A binder for this site on cysteine methyltransferase faces a mixed surface. Helices and loops present hydrophobic side chains among charged ones and exposed backbone, so covering the oily parts means taking water from polar groups that then need new partners.

Target sequence: MSEQHARVHAALRRIPAGRVVSYGQLAAQAGIPRGARVAVAALRSAPDDAELPWHRVLRADGRIGFPPDHPLHGEQRLRLQNEGVVVVDGRVSMSRYRADDRPANSLLLPAVDDP

Starting nanobody (VHH): QVQLVESGGGLVQPGGSLRLSCAASGFTFSKFNMYWVRQPPGKGLEWVSGINGNGSITIYADSVEGRFTIIRDNDKKMVYLQMTSLKTEDTAVYYCAKGVNGISGFGKMYEGQGTQVTVSS

A model of the two together, with the target as the first chain:
């Protein structure tokens, strides 16, 4: 469990400001296939002082995962809007804002990571 | 330690106006989003309004948009809620809330005692 959470956290930190992923995409980038629930658990259990960009993670359809009247819904919305991400009725256009789906071993990453 | 002290509540007639204040201390105020939430009688908490750290972005619940204005003063470490065109449905205890760094910090958003707003003729 904690090793999978560490991989989710590392993948999350690589998502740039102004871009978003779904929980399933985040889990896949962490090497956890069909791991959306693991991604949710990793974000919910992270210490507050870890300062993870949790606001960049959405449901697959681009919806914020909290009900509209929940205070964390407002927190996520404001953090996204502060990065220039448009939120309409609690939804973000995944086609416009989805982060590059490159794994850590992609051609665009430096080949300095020695096993 | 984080402290949030709400004030300015009271009894007003429908259509009236009221300004709530929140004095904040114990944290770097300008780094955090700030919120107003409310608890109507016999109901759970509902989110009302939010403002980002430098005040450039404000958001509102549909039920209050156009009637309420959230304002912050980073020099005085104050958040205000200017309420106009008040309705009986706005009757609630109003709480100031501080943003959190992560989801696990949610339980620390509500530190104050709240201030009662009663809208009745």
């Amino acid at each position: 469990m904690s090793e999978q959470h560490a991989r989710v956290h590392a993948a999350l930190r690589r998502i740039p400001a102004g871009r978003v992923v779904s929980y399933g995409q985040l889990a896949a980038q962490a090497g956890i296939p069909r791991g959306a629930r693991v991604a949710v658990a990793a974000l919910r259990s992270a210490p507050d002082d870890a300062e993870l960009p949790w606001h960049r993670v959405l449901r697959a359809d681009g919806r914020i995962g909290f009900p509209p009247d929940h205070p964390l819904h407002g927190e996520q919305r404001l953090r996204l809007q502060n990065e220039g991400v448009v939120v309409v009725d609690g939804r973000v256009s995944m086609s416009r804002y989805r982060a590059d789906d490159r794994p850590a071993n992609s051609l665009l990453l430096p080949a300095v990571d020695d096993p | 330690q984080v402290q949030l002290v709400e004030s300015g509540g009271g009894l007003v007639q429908p259509g009236g106006s009221l300004r709530l204040s929140c004095a904040a201390s114990g944290f770097t105020f300008s780094k955090f989003n700030m919120y107003w939430v409310r608890q109507p009688p016999g109901k759970g908490l509902e989110w009302v309004s939010g403002i980002n750290g430098n005040g450039s972005i404000t958001i509102y619940a549909d039920s209050v948009e156009g009637r309420f204005t959230i304002i912050r003063d980073n020099d005085k470490k104050m958040v205000y809620l200017q309420m106009t065109s008040l309705k009986t449905e706005d009757t609630a205890v109003y709480y100031c809330a501080k943003g959190v760094n992560g989801i696990s910090g949610f339980g620390k958003m509500y530190e104050g005692q709240g201030t009662q707003v009663t809208v009745s003729s």

All structures and outcomes here are computational predictions, untested by experiment. Numbering is sequential along each chain and follows no antibody scheme. Residues belong to the binder unless identified as the target's.

## Trial 1: S104R/G105S

S104R/G105S is predicted to bind far worse than the starting design. S104 hydrogen-bonds to the backbone of target A46 and D48, whereas arginine lies against target R44 and S45. S105 gains a bond to target D48, but N101 and G102 lose theirs. The loop's hydrogen-bond network appears disrupted.

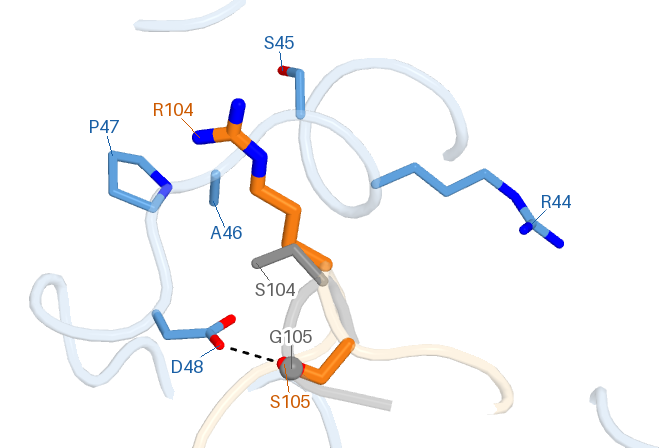
S104R/G105S near target R44, S45 and D48, with old side chains gray, new ones orange and target residues blue. Here and below, any dashes link polar atoms that lie close in one sampled model; a bond that most other predictions lack is treated as absent in the text.

## Trial 2: G102S/F106V

With G102S/F106V, modelled binding is stronger than at the start. Serine keeps glycine's backbone bond to target D48 and adds bonds to that side chain and the backbone of target A46, P47 and D48. Valine retains target L72 but gives up target H70 and P71. The new bonds may explain the gain, though neither substitution is isolated. Both enter the running best.

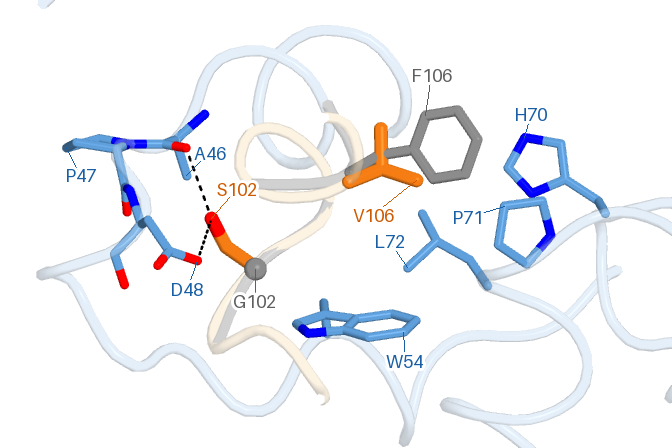
G102S/F106V beside target A46 to D48 and H70 to L72.

## Trial 3: N33W/Y35N

Predicted affinity for N33W/Y35N falls far below the running best. N33 and Y35 each hydrogen-bond to target E75 and touch target L78. The variant cannot be placed reliably on the target, so its contacts offer no explanation.

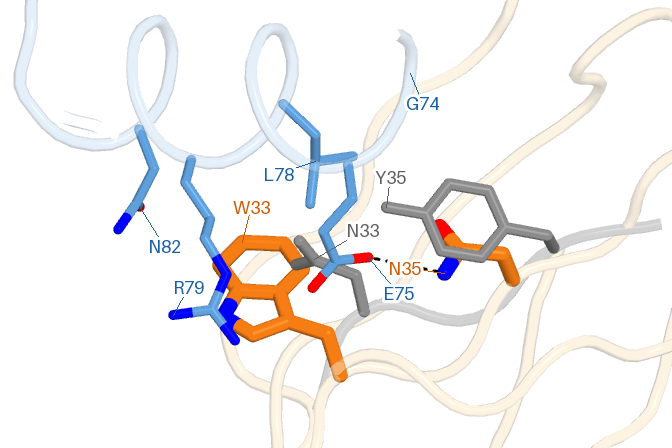
N33W/Y35N with target G74, E75 and L78.

## Trial 4: Y35M

Y35M gives a better predicted binder and is carried forward. Methionine still rests on target G74 and E75, without tyrosine's hydrogen bonds or its contact with target L78. Meanwhile N33 packs against target E75, V37 reaches target P71, and W47 gains a backbone bond with target D69. A slimmer, flexible side chain may let the neighbors settle closer.

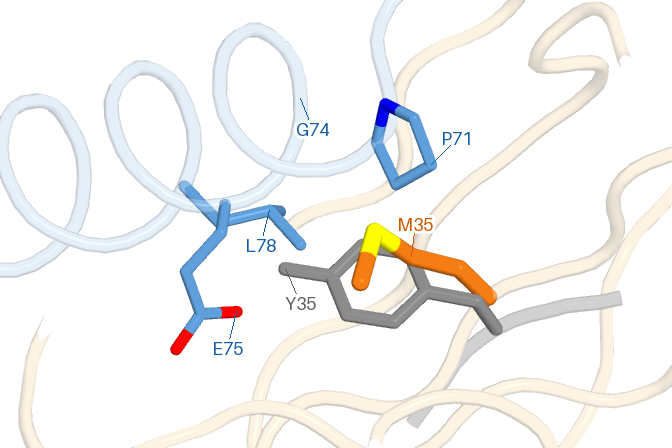
Y35M beside target P71, G74, E75 and L78.

## Trial 5: I51F

In the I51F variant, computed binding is weaker than in the running best. Either residue only grazes target L78. However, E46 now presses against target D69, suggesting an indirect cost from crowding two negative charges.

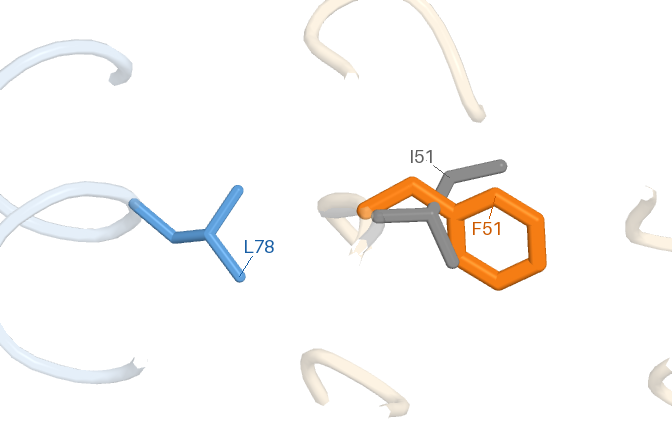
I51F near target L78.

## Trial 6: N33I/N52L

Expected affinity for N33I/N52L matches the running best, which stays in place. Hydrogen bonds to target E75 and N82 disappear, but the hydrophobic replacements pack against those residues. K31 gains a salt bridge with target E51, while N101 and S102 each lose a bond. Gains and losses may cancel.

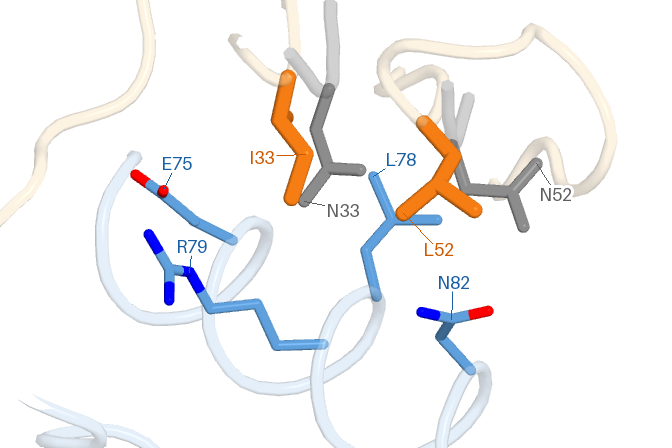
N33I/N52L beside target E75, L78 and N82.

## Trial 7: G105S

G105S is predicted to be neutral. Glycine scarcely meets target D48, while serine packs against it and forms a hydrogen bond. V100 loses its backbone bond to target E75, perhaps offsetting the gain. This result points to S104R as the likelier cause of the decline in trial 1.

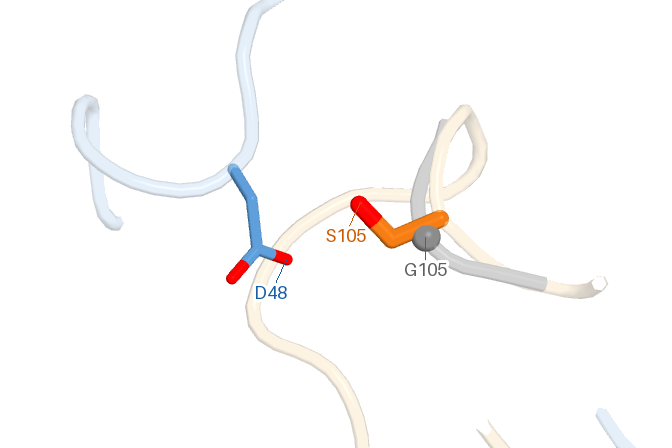
G105S beside target D48.

## Trial 8: F32Y

With F32Y, modelled binding is about as strong as in the running best. Neither ring makes lasting contact with the target, so the added hydroxyl has no evident partner there.

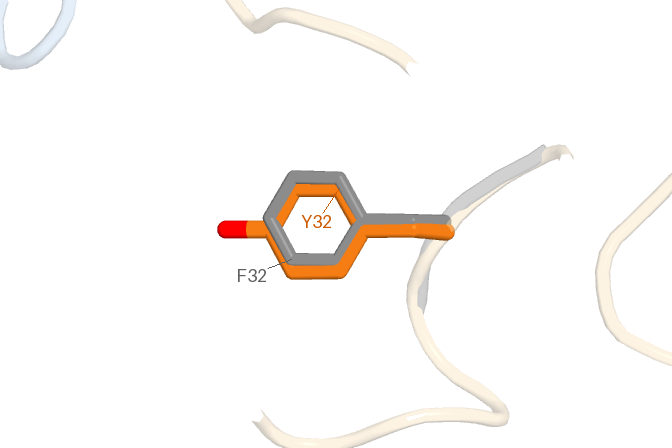
F32Y, with no target residue close enough to show.

## Trial 9: I51L/I57R

Computed affinity declines from the running best with I51L/I57R. Position 51 remains at the fringe of target L78. I57 covers target Q81 and N82, whereas arginine keeps only the former, adding a bond to its backbone. That bond may not repay the lost packing, although I51L could also contribute.

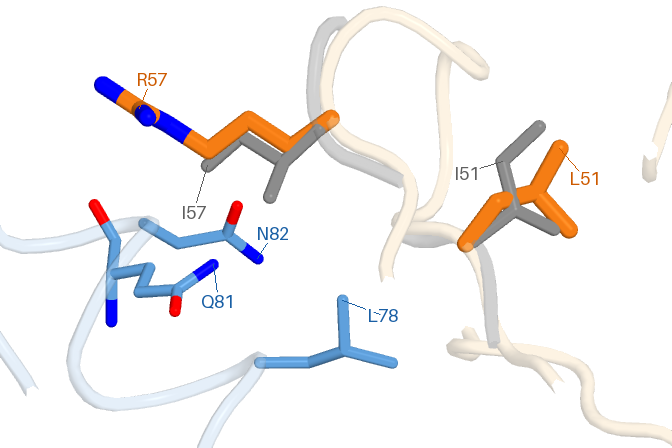
I51L/I57R near target L78, Q81 and N82.

## Trial 10: N101P

N101P is expected to make little difference to binding. Proline keeps the backbone bond to target W54 and still touches target D48, but no longer target E51. Lacking an amide hydrogen, it loses the bond to target D48, and V100 and S102 each lose a backbone bond too. These interactions seem dispensable here.

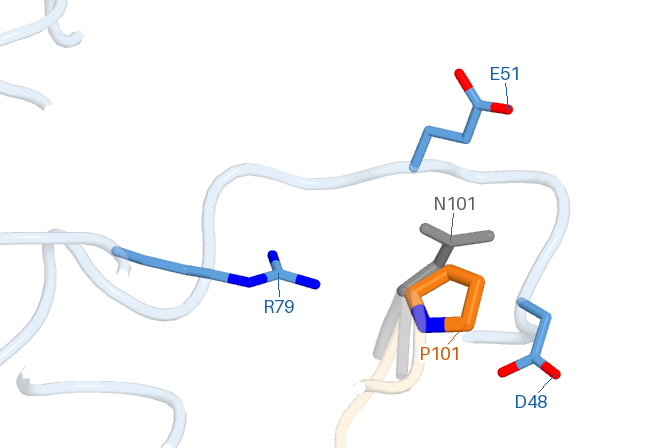
N101P near target D48, E51 and R79.

## Trial 11: G55S/N101T

The G55S/N101T variant is predicted to bind about as tightly as the running best. Position 55 makes no stable target contact either way. Threonine trades bonds to target D48 and W54 for bonds to the backbone of target A50 and L52, apparently an even exchange.

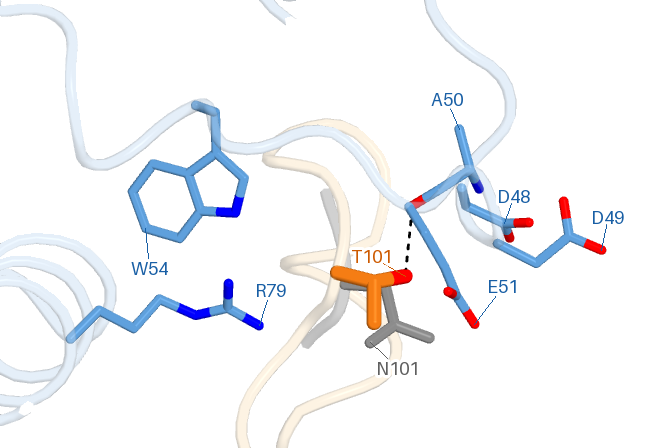
N101T near target D48, A50, E51 and W54.

## Trial 12: V100L/S102D

Modelled affinity for V100L/S102D drops below the running best. Leucine keeps the backbone bond to target R79 but loses that to target E75. Aspartate shifts the bonds of position 102 from target A46 and D48 to the backbone of target A50, E51 and L52, and I103 loses target F66. A carboxylate against target D48 is plausibly unfavorable, though either substitution could be responsible.

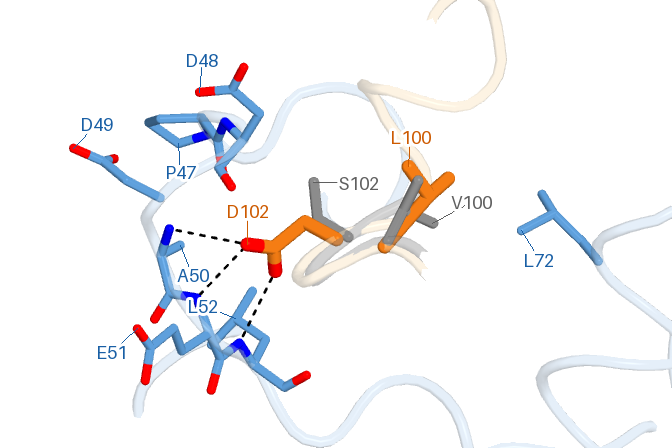
V100L/S102D near target P47 to L52 and L72.

## Trial 13: V106Y

V106Y is a neutral change in the prediction. Valine touches only target L72, and tyrosine adds target H70 and P71, as the original phenylalanine does. The extra coverage seems to add little, which suggests that G102S drives the gain in trial 2.

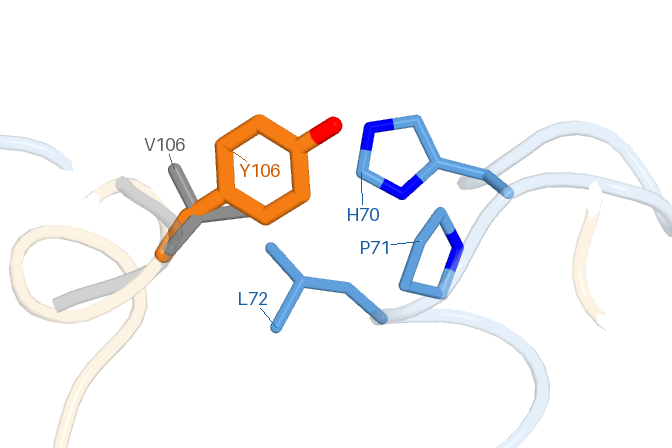
V106Y beside target H70, P71 and L72.

## Trial 14: I59P/V100I

With I59P/V100I, expected binding is weaker than in the running best. Proline retains target R77 and L78 but loses target G74. I100 preserves both backbone bonds and adds contact with target L72. Proline, which can distort a β-strand, is the likelier cause, but it is not tested alone.

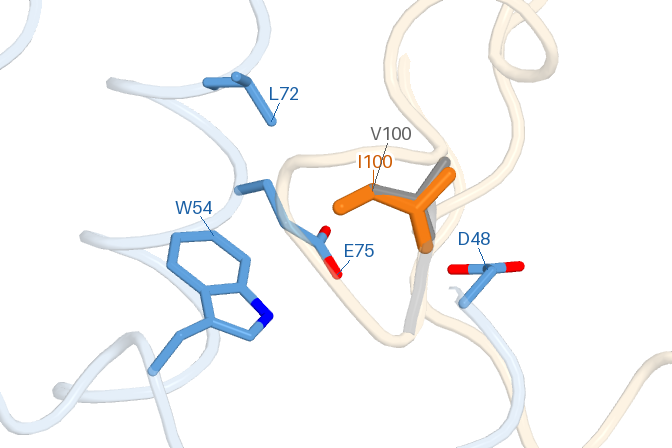
V100I near target W54, L72 and E75.

## Trial 15: F32Y/V106Y

Predicted affinity for F32Y/V106Y stays level with the running best. Y32 again finds no steady partner, and Y106 again extends from target L72 to target H70 and P71. Two individually neutral substitutions remain neutral together.

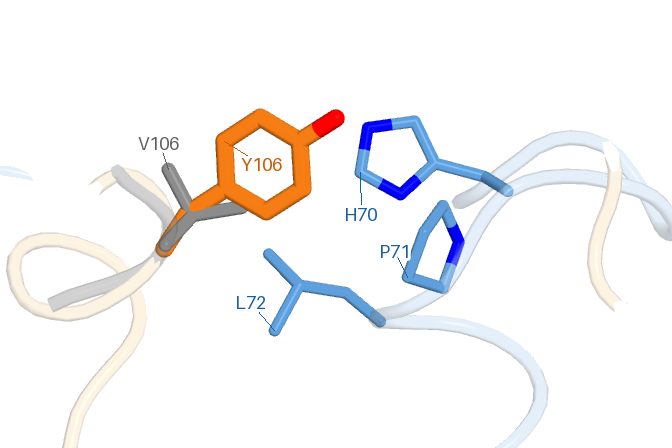
V106Y with target H70, P71 and L72.

## Trial 16: M35Y/N101T

M35Y/N101T gives a far worse predicted binder. Tyrosine recovers its bonds to target E75, while N33 loses packing there, V100 loses its bond there, and V37 leaves target P71. T101 still bonds to target D48 and W54. Since N101T is tolerated in trial 11, tyrosine probably causes the decline by displacing neighboring contacts.

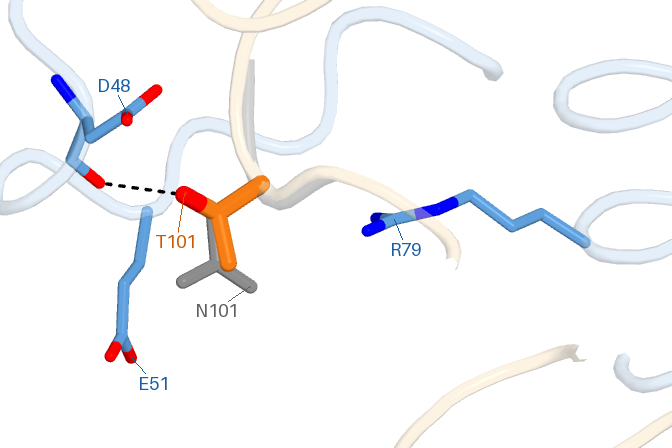
N101T near target D48, E51 and R79.

## Trial 17: S102Q/Y110M

In the S102Q/Y110M variant, computed binding is stronger than in the running best, and both substitutions are kept. Where serine bonds to target A46 and D48, glutamine lies along target P47, D48, A50 and L52, bonding to the backbone of the last two. M110 gives up tyrosine's contact with target P71, and N101 leaves target D48 and E51. Glutamine's longer, uncharged side chain plausibly outweighs these losses, although Y110M may contribute.

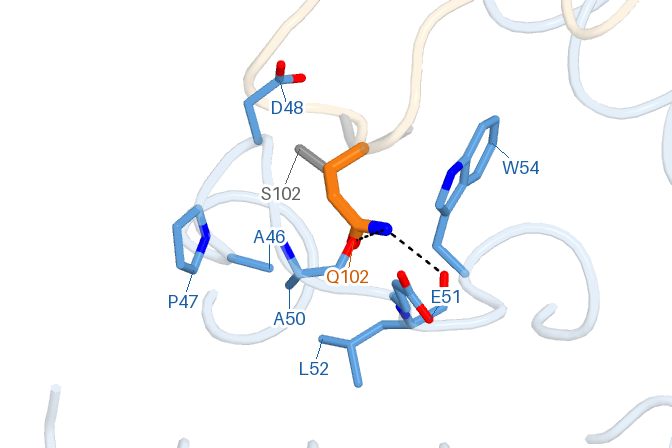
S102Q beside target P47, D48, A50 and L52.

## Trial 18: I59N/Q102H

Expected affinity for I59N/Q102H falls below the new running best. Asparagine bonds to target R77 and Q81 but abandons isoleucine's packing against target G74 and L78. Histidine touches only target D48, losing glutamine's bonds to the backbone. Either loss could explain the result.

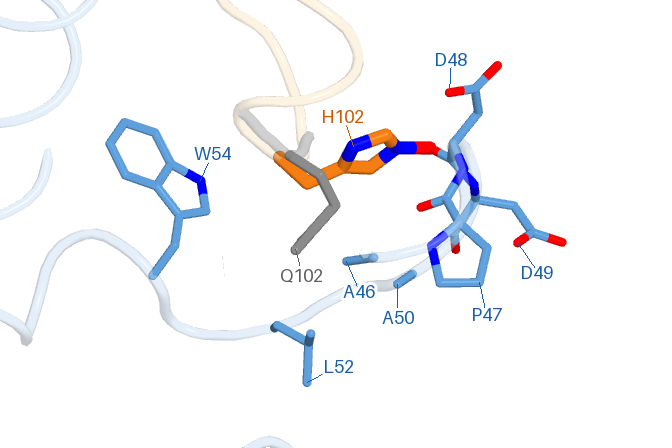
Q102H near target P47, D48, A50 and L52.

## Trial 19: S104D/V106D

S104D/V106D is predicted to bind worse than the running best. D104 forms a salt bridge with target R44 but loses serine's bonds to the backbone of target A46 and D48. D106 leaves target L72, and Q102 loses its hold on target P47 and A50. One salt bridge apparently cannot replace these contacts.

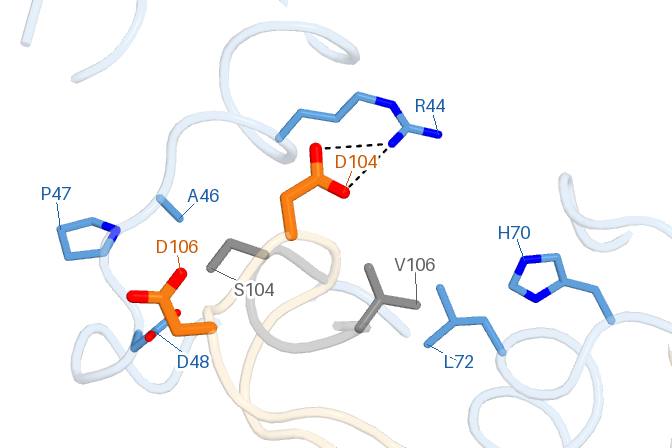
S104D/V106D near target R44, A46, D48 and L72.

## What the target asks of a binder

The best design comes from trial 17. It carries Y35M/G102S's successor at position 102, glutamine, among four net substitutions, Y35M/G102Q/F106V/Y110M, and is predicted to bind far better than the start, with a confidently modelled interface.

Final sequence: QVQLVESGGGLVQPGGSLRLSCAASGFTFSKFNMMWVRQPPGKGLEWVSGINGNGSITIYADSVEGRFTIIRDNDKKMVYLQMTSLKTEDTAVYYCAKGVNQISGVGKMMEGQGTQVTVSS

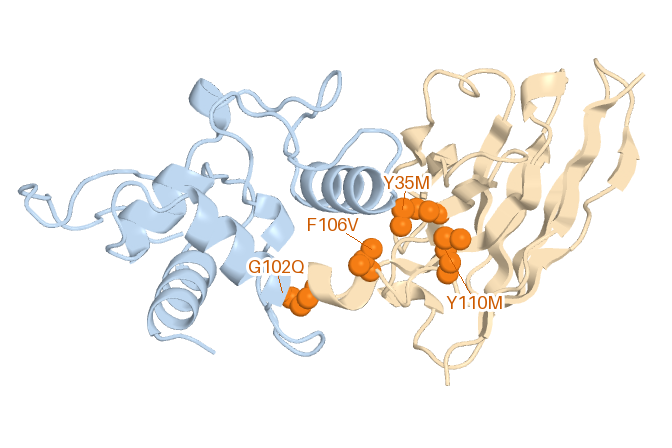
The final complex, with the target pale blue, the binder pale orange and side chains that differ from the start as orange spheres.

The predictions favor uncharged hydrogen-bonding side chains against the backbone of the target's acidic loop, from A46 to L52: a long glutamine at binder position 102 and a small serine at 104. Between them, I103 packs among target L43, R44, W54 and F66. It looks like a hydrophobic anchor, although no trial varies it.

Along the target helix from P71 to N82, they favor nonpolar packing, with flexible methionine at binder position 35 and isoleucines at 57 and 59. Backbone bonds from W47, V100 and N101 support the interface. Positions 32, 101 and 105 tolerate the changes tried, and valine suffices at 106.

The predictions argue against tyrosine at 35, phenylalanine at 51 and the N33W/Y35N pair. On the evidence of paired substitutions, they also disfavor the charged residues tried at 57, 102, 104 and 106, and proline or asparagine at 59. A new hydrogen bond or salt bridge is best judged together with the contacts it displaces.